# Design review: an antibody Fv against thioredoxin

The starting design is an antibody Fv modelled against a largely helical, arginine-rich face of thioredoxin. Every structure and binding effect described here is a computational prediction, with no measurement behind it.

Target: MVTLYTTPTCGTCKVAERRLDDAGIDFEKVDLTLNPVILEEIRERLGVAPGQKLQLPILGFEGELHTIVALRDIIRTAVG

Starting design: VH: EVTLKESGPALVKPTQTLTLTCTFSGFSLSSIDVGAGWIRQPPGKALEWLANIYWNDKKAYNPSLKNRLTISKDTSKNQVVLTMTNMDPVDTATYYCARDEELDDTVWGQGTMVTVSS VL: DIQMTQSPSSLSASVGDRVTITCLASEDIQDLLAWYQQKPGKAPKLLIYAADNLESGVPSRFSGSGSGTDYTLTISSLQPEDFATYYCQQHKGIPYTFGGGTKVEIK

The predicted pose of the binder on its target:
Amino acid sequence: MVTLYTTPTCGTCKVAERRLDDAGIDFEKVDLTLNPVILEEIRERLGVAPGQKLQLPILGFEGELHTIVALRDIIRTAVG
Amino acid sequence: EVTLKESGPALVKPTQTLTLTCTFSGFSLSSIDVGAGWIRQPPGKALEWLANIYWNDKKAYNPSLKNRLTISKDTSKNQVVLTMTNMDPVDTATYYCARDEELDDTVWGQGTMVTVSS
Amino acid sequence: DIQMTQSPSSLSASVGDRVTITCLASEDIQDLLAWYQQKPGKAPKLLIYAADNLESGVPSRFSGSGSGTDYTLTISSLQPEDFATYYCQQHKGIPYTFGGGTKVEIK
């Protein structure tokens, strides 16, 4: 199961959604603007201080949080 | 190590069709979530994106050149092919192929110079 | 088409200088911006993707910043190998347009 943590205005998030869709991978999308508790949990787990930019999207996969760098590897693992 | 190599004619006459081939080493064009494409650069000028093709055979073209461009791939040869019709001297440029990732891990070939002249 | 206005078109700098290059997009490109370095006779090399992500193997003196329509490439301490032409490219919409380039020359 892949979870994609996004905002409505995130261009990189839209690219990640399209690539997951194109690969036929089911995913849950979480809008961080509507989920402030989840946003703070993600910041804490990744060590991103208040006031620092959280680089989006964040991907949840196999109990771990990943940045956009892992997108291709996650797609290939999830397909296989 | 991923590498890309462009091949094709160095000289083309006006009105002729240009065919360029990009050969990939170090990864497969049939791999999921892979794209490839072509960019050109006229001497001393800015880069211009031409076309992309993806693992699932989706294609995208620069709208200003769409009627003249065809992109295809041959996964058995690990090659991407660009055809450009009705060449004109203004199309003189270095043509690059590139693995297109939109985000990261983009790799370019060394480029091939194509001159369009009588 | 999304126009990318890159400035300056050229600059002269000394080794050790801090250099900044800007790209202005004609509309919001939502961080979908790459920076390339190109040396004469060579293909462009990716430096920065998604506005501020450093490509693997690129020295940490390179950094990207910005959002919306305004983006900046910074070289914190210019080295001799950094004299090159730099291009931005947007990946928000086709055609994926490039900036006009910034030539960084030795002073």
């Amino acid at each position: 199961m892949v979870t994609l943590y996004t905002t409505p205005t995130c261009g990189t998030c839209k690219v990640a959604e399209r690539r997951l869709d194109d690969a036929g991978i089911d995913f849950e999308k979480v809008d961080l603007t509507l989920n402030p508790v989840i946003l703070e949990e993600i910041r804490e787990r990744l060590g991103v201080a208040p006031g620092q930019k959280l680089q989006l999207p964040i991907l949840g996969f196999e109990g771990e949080l990943h940045t956009i760098v892992a997108l291709r590897d996650i797609i290939r693992t999830a397909v296989g | 190590e991923v590498t890309l190599k462009e091949s094709g004619p160095a000289l083309v006459k006006p009105t002729q069709t240009l065919t360029l081939t990009c050969t990939f080493s170090g990864f497969s064009l049939s791999s999921i979530d892979v794209g490839a494409g072509w960019i050109r650069q006229p001497p001393g000028k800015a880069l211009e994106w031409l076309a992309n093709i993806y693992w699932n055979d989706k294609k995208a073209y620069n709208p200003s050149l769409k009627n003249r461009l065809t992109i295809s791939k041959d996964t058995s040869k690990n090659q991407v092919v660009l055809t450009m019709t009705n060449m004109d001297p203004v199309d003189t440029a270095t043509y690059y192929c590139a693995r297109d990732e939109e985000l990261d891990d983009t790799v370019w070939g060394q480029g091939t110079m194509v001159t369009v002249s009588s | 088409d999304i126009q990318m206005t890159q400035s300056p078109s050229s600059l002269s700098a000394s080794v050790g200088d801090r250099v900044t290059i800007t790209c202005l997009a004609s509309e919001d490109i939502q961080d979908l911006l790459a920076w390339y370095q190109q040396k004469p006779g060579k293909a462009p090399k990716l430096l920065i993707y998604a506005a501020d992500n450093l490509e693997s193997g690129v020295p940490s003196r390179f950094s990207g910043s910005g959002s919306g329509t305004d983006y900046t490439l910074t070289i914190s301490s210019l080295q001799p190998e950094d004299f090159a032409t730099y291009y931005c490219q947007q990946h928000k919409g086709i055609p994926y347009t490039f900036g006009g380039g910034t030539k960084v020359e030795i002073k």

Binder residues carry H: or L: for the heavy or light chain, each numbered sequentially; target residues have no prefix.

In CDR-H1, H:I32 rests on A23 and V79, and H:D33 pairs with R19. In CDR-H2, H:W55 covers D22 and A23, and H:K58 pairs with D22. CDR-H3 forms salt bridges from H:E102 to R18 and from H:E101 and H:D105 to R72, while H:L103 lies against V15 and I68. The light chain meets G11, T12 and V15 through L:L32 and reaches the loop residues K53 and Q55 through L:D52.

## 1. H:W55Y

Tyrosine replaces the CDR-H2 tryptophan lying over D22 and A23. The mutant is predicted to destabilize the complex severely, so the start remains the working design. No reliable pose emerges, perhaps because a single ring cannot cover the helix as the broader indole does.

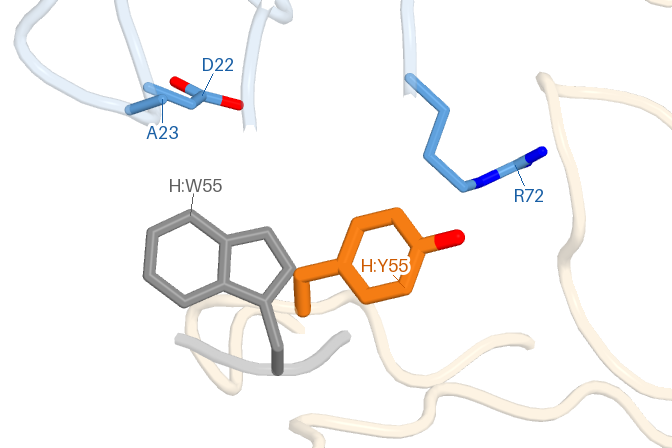
H:W55Y overlaid on the earlier pose near D22, A23 and R72, with the old side chain gray, the new one orange and target residues blue. In every panel, a dashed line is a polar contact in that particular model; the discussion ignores those that don't recur across predictions.

## 2. H:T106D

This CDR-H3 threonine has no persistent target contact. The aspartate mutant comes out ahead in the prediction and becomes the working design. H:D106 only grazes R72, and H:D105 loses its bridge to that arginine. Meanwhile H:I32 gains packing against R76, H:L103 reaches T12, and H:E102 sits near the like-charged D22. Extra negative charge may suit this basic face, though the contact changes are mixed.

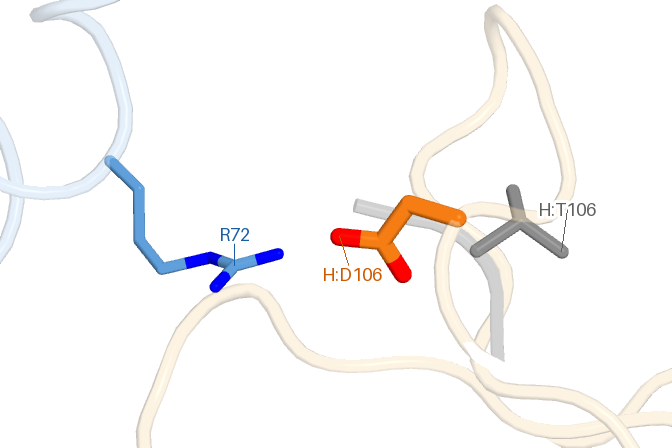
H:T106D beside target R72.

## 3. L:Q30N + L:N53S

L:Q30 in CDR-L1 shares a backbone-to-backbone hydrogen bond with G11, and L:N53 in CDR-L2 brushes Q55. Shortening both gives a predicted loss, and neither mutation is kept. L:N30 only skims T9, G11 and T12, L:S53 skims Q55 and I68, and H:I32 loses its packing against R76. The missing G11 bond may contribute, but neither mutation is isolated.

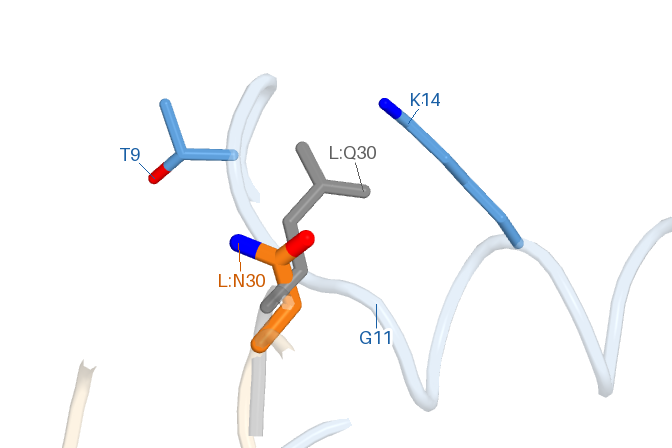
L:Q30N with target T9, G11 and K14.

## 4. H:D33L + H:E101D

H:D33 bridges to R19 and rests on I75, while H:E101 lies along R72 and pairs with its charge. The mutant underperforms badly in silico and is dropped. It cannot be placed with confidence. Leucine removes one carboxylate and aspartate shortens the reach of another, so pairing with both arginines could suffer.

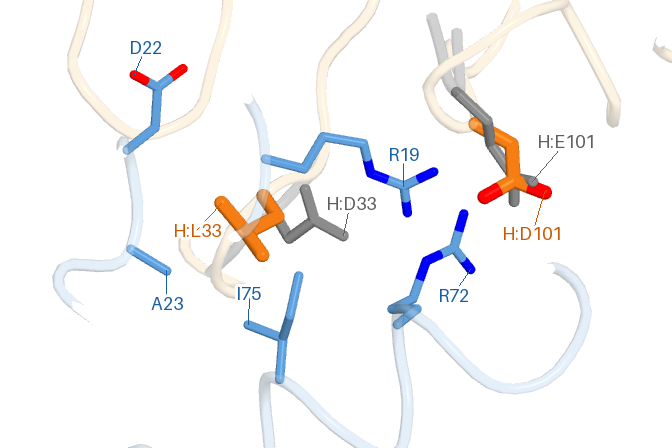
H:D33L + H:E101D overlaid on the earlier pose among R19, D22, A23, R72 and I75.

## 5. H:R99Y + L:Q30T

H:R99 in CDR-H3 sits near the like-charged R72, and L:Q30 bonds to the G11 backbone. The result is a large predicted loss, leaving the working design unchanged. There is no dependable pose to inspect. Any relief of repulsion may be outweighed by altered loop shape, from either the aromatic ring or the β-branched threonine.

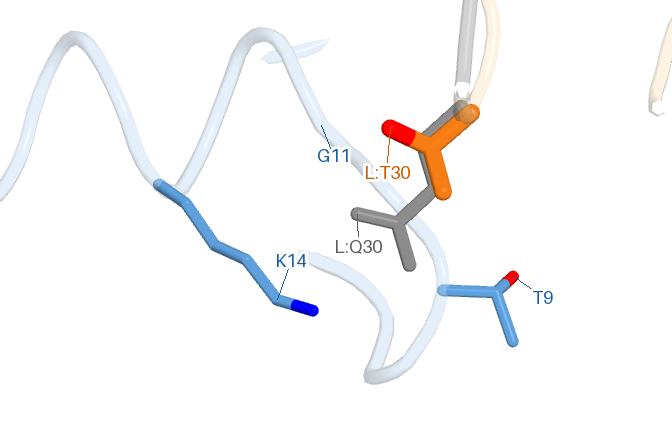
L:Q30T superimposed on the earlier pose near T9, G11 and K14.

## 6. H:L103F + L:L32Y

Aromatic rings replace two leucines sharing one patch: H:L103 touches T12, V15 and I68, and L:L32 touches G11, T12 and V15. The pair comes out far behind in the prediction and is set aside. Its placement is uncertain, but one plausible reading is that the space around V15 cannot accommodate both larger, more rigid side chains.

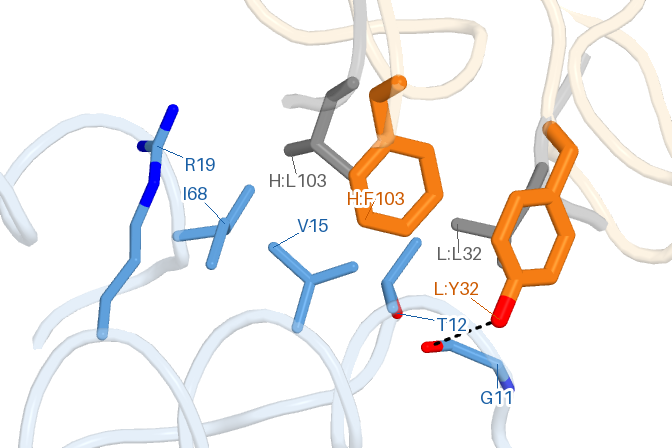
H:L103F + L:L32Y with target G11, T12, V15, R19 and I68.

## 7. H:D33L + L:Q30E

One mutation removes the acid that contacts R19 and I75; the other adds an acid at the position bonded to G11. Together they are predicted to destabilize the complex strongly, and the mutant is discarded. No trustworthy pose results. H:D33L is shared with mutant 4, which casts suspicion on the loss of the R19 salt bridge.

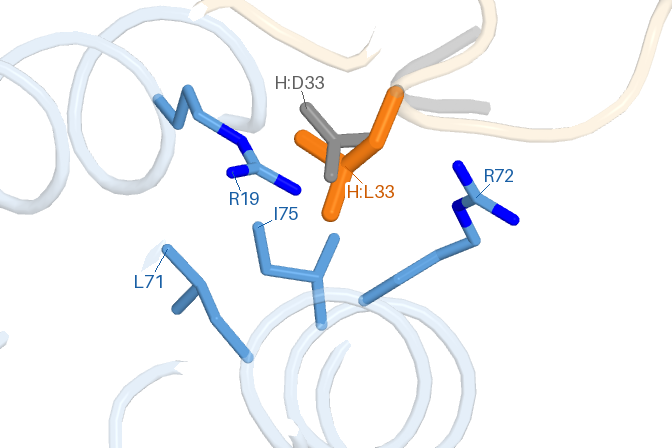
H:D33L laid over the earlier pose beside R19, L71, R72 and I75.

## 8. L:D31Q + L:L32Q

In CDR-L1, L:D31 now has only glancing contact with K53, while L:L32 covers G11, T12 and V15. The double glutamine underperforms by a wide margin in silico and is not retained. The model settles on no clear pose. A polar amide probably suits V15 less well than leucine does, and losing the charge near K53 may add to the cost.

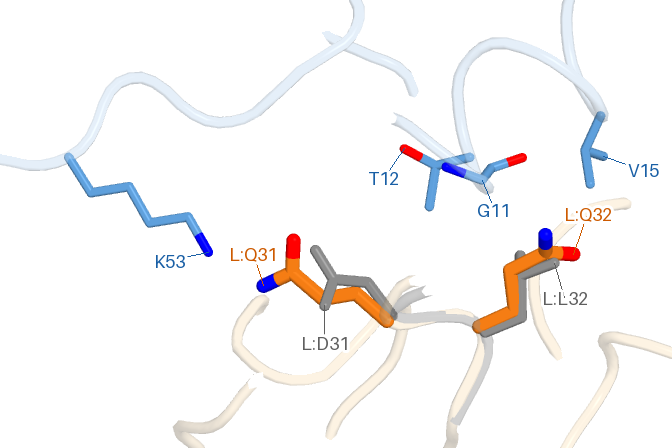
L:D31Q + L:L32Q overlaid on the earlier pose with G11, T12, V15 and K53.

## 9. H:D106Q + L:Q30E

The aspartate grazing R72 becomes neutral, and the glutamine bonded to G11 becomes acidic. This mutant outperforms the working design in silico and replaces it. L:E30 keeps the backbone bond and adds a salt bridge to K14. H:Q106 makes no lasting contact, but H:D105 regains R72, L:N53 hydrogen-bonds to Q55, and H:E102 is no longer close to D22. Improved charge pairing is a likely reason, with neither mutation separately credited. Since L:Q30E is tolerated here, H:D33L looks the likelier liability in mutant 7.

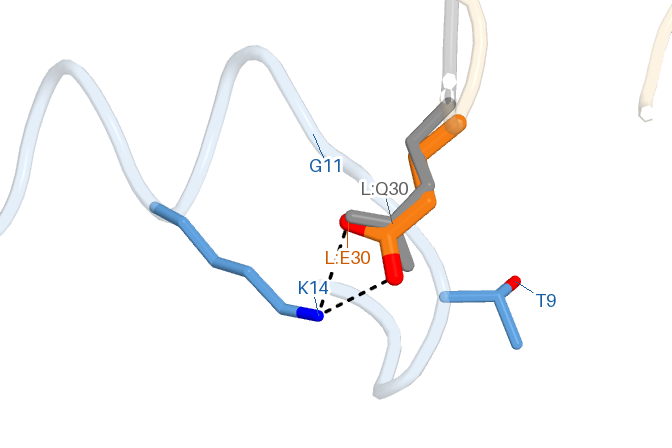
L:Q30E with target T9, G11 and K14.

## 10. H:S31T + H:E102D

H:S31 in CDR-H1 lightly contacts R76, while H:E102 lies across V15 and bridges to R18. The mutant comes out behind in the prediction and is not adopted. H:T31 now packs against R76, and H:D102 keeps the bridge but leaves V15. Glutamate's extra methylene may supply useful packing, although a cost from the threonine cannot be excluded.

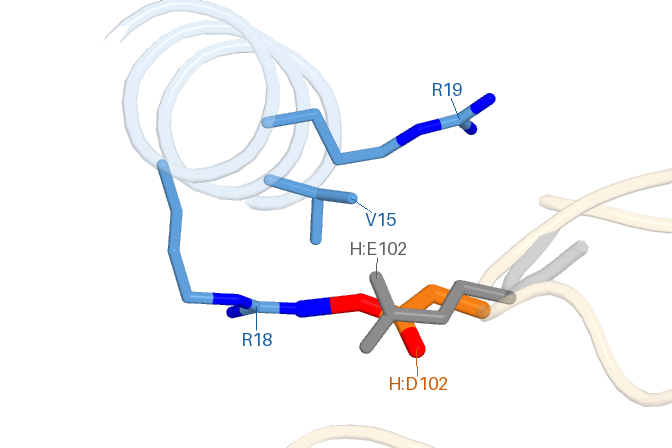
H:E102D near target V15, R18 and R19.

## 11. H:E101D + L:L32V

H:E101 pairs with and rests against R72, and makes a backbone hydrogen bond with R19; L:L32 spans G11, T12 and V15. Trimming each by one carbon brings a large predicted loss, so the working design stands. H:D101 bridges to both R19 and R72, and H:D33 gains a bridge to R72, but L:V32 no longer reaches V15. Extra salt bridges apparently cannot make up for lost packing or altered geometry.

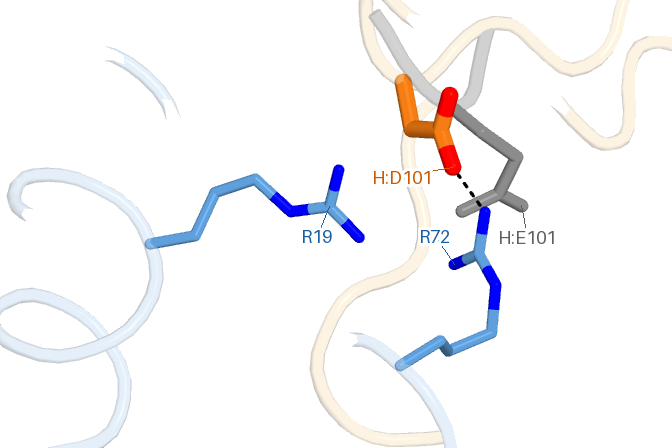
H:E101D with target R19 and R72.

## 12. H:D33I + L:N53D

Isoleucine replaces the aspartate at R19 and I75, and aspartate replaces the asparagine hydrogen-bonded to Q55. The mutations are predicted to destabilize the complex greatly, and neither is carried forward. The pose is unresolved. Like leucine, isoleucine offers R19 no countercharge, while L:D53 gives up a side-chain hydrogen-bond donor; either could matter.

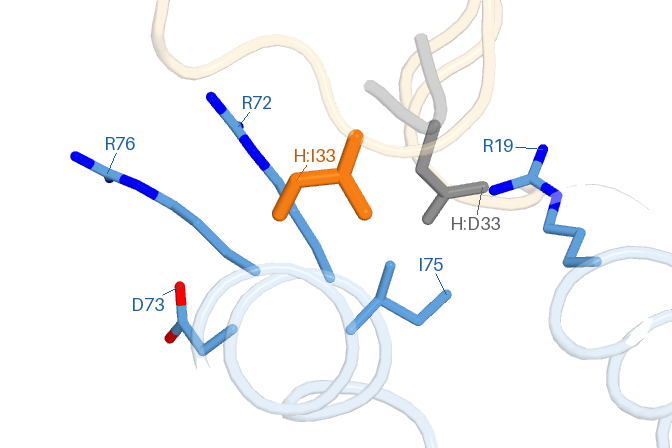
H:D33I among target R19, R72, D73, I75 and R76.

## 13. L:A50V

This small CDR-L2 residue only just reaches T12 in the working design. With valine there, the mutant falls far behind in the prediction and is rejected. L:V50 does pack against T12, but H:L103 loses I68 and H:R99 is no longer near R72. The added bulk may shift how the Fv sits, gaining a local contact at the expense of CDR-H3 packing.

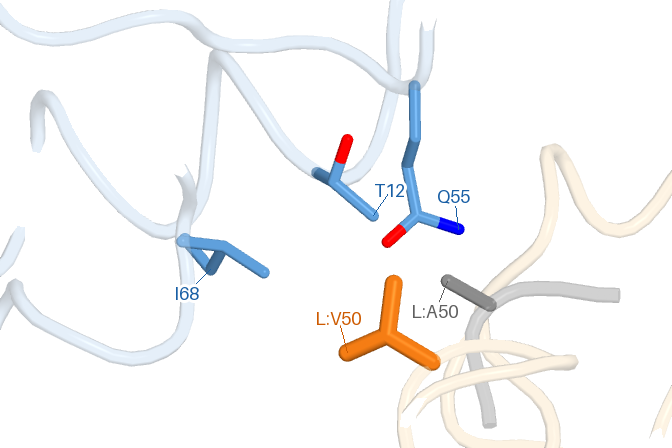
L:A50V with target T12, Q55 and I68.

## 14. H:D33I + L:E30T

Two acids are replaced: H:D33, which contacts R19 and I75, and L:E30, which bonds to G11 and pairs with K14. A large predicted loss follows, and the working design is unchanged. No convincing pose is found. Both mutations also appear in earlier heavy losses, so the missing R19 partner, a branched residue in CDR-L1, or both could be responsible.

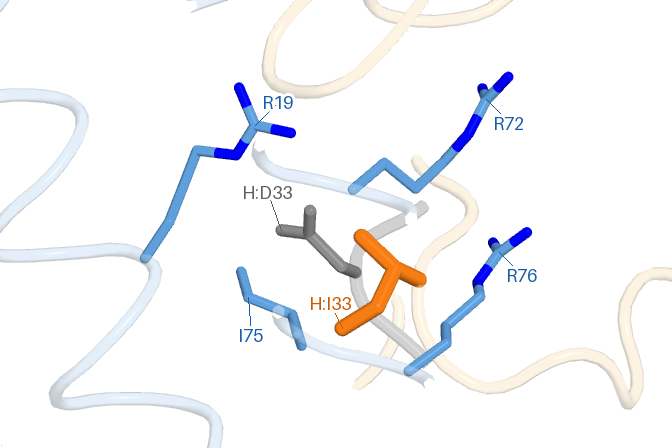
H:D33I superimposed on the earlier pose near R19, R72, I75 and R76.

## 15. H:A60L + L:E30Q

H:A60 in CDR-H2 has no regular target contact, and L:E30, which engages G11 and K14, returns to glutamine. The pair is predicted to stabilize the complex and is carried forward. L:Q30 keeps the G11 bond without the K14 bridge, H:L60 stays off the target, and H:D104 gains packing against V69. The contacts at the mutated sites do not explain the gain; an indirect effect on loop positioning is possible.

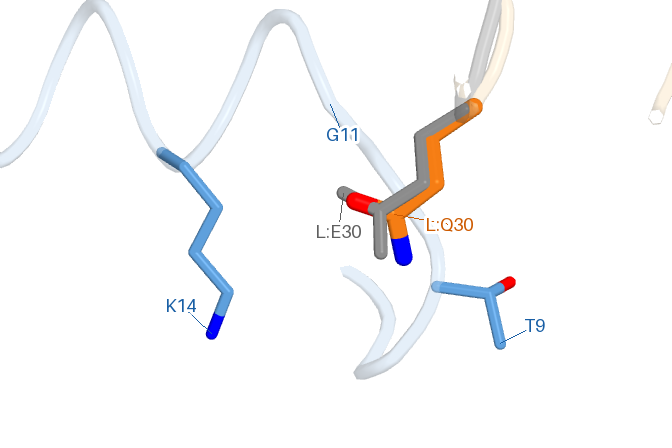
L:E30Q with target T9, G11 and K14.

## The resulting design and what the target favors

Mutant 15 is the best design overall, far ahead of the start in the prediction. Its net difference is H:A60L + H:T106Q, two positions without steady target contact.

Final design: VH: EVTLKESGPALVKPTQTLTLTCTFSGFSLSSIDVGAGWIRQPPGKALEWLANIYWNDKKLYNPSLKNRLTISKDTSKNQVVLTMTNMDPVDTATYYCARDEELDDQVWGQGTMVTVSS VL: DIQMTQSPSSLSASVGDRVTITCLASEDIQDLLAWYQQKPGKAPKLLIYAADNLESGVPSRFSGSGSGTDYTLTISSLQPEDFATYYCQQHKGIPYTFGGGTKVEIK

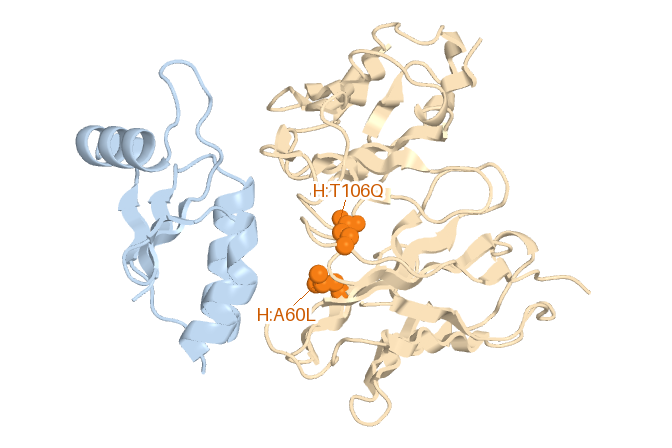
The whole final complex, with thioredoxin pale blue, the binder pale orange and side chains that differ from the start as orange spheres.

The predictions favor acidic side chains facing the target's arginines. In the confidently modelled final interface, H:D33 pairs with R19, H:E102 with R18, and H:D100 and H:D105 with R72. Every mutant that makes H:D33 hydrophobic falls far behind, though each carries a second mutation. Paired mutations likewise favor glutamate over aspartate at H:E101 and H:E102, even though H:E101 is not among the final contacts.

Around those charges, the predictions favor closely fitted nonpolar groups: H:W55 over D22 and A23, and H:L103 and L:L32 around V15. H:I32, never varied, covers A23, I75, R76 and V79. At the light-chain edge, glutamine or glutamate at L:30 preserves the G11 backbone bond, the K14 bridge appears optional, and L:D52 holds K53 and Q55.

The clearest changes to avoid are H:W55Y and L:A50V, each a large predicted loss on its own. Paired mutations also argue against threonine at L:30, aromatics at both leucines, and a shorter or polar replacement for L:L32. Overall, the predictions favor preserving the size and charge of the central contact residues and varying the positions around them.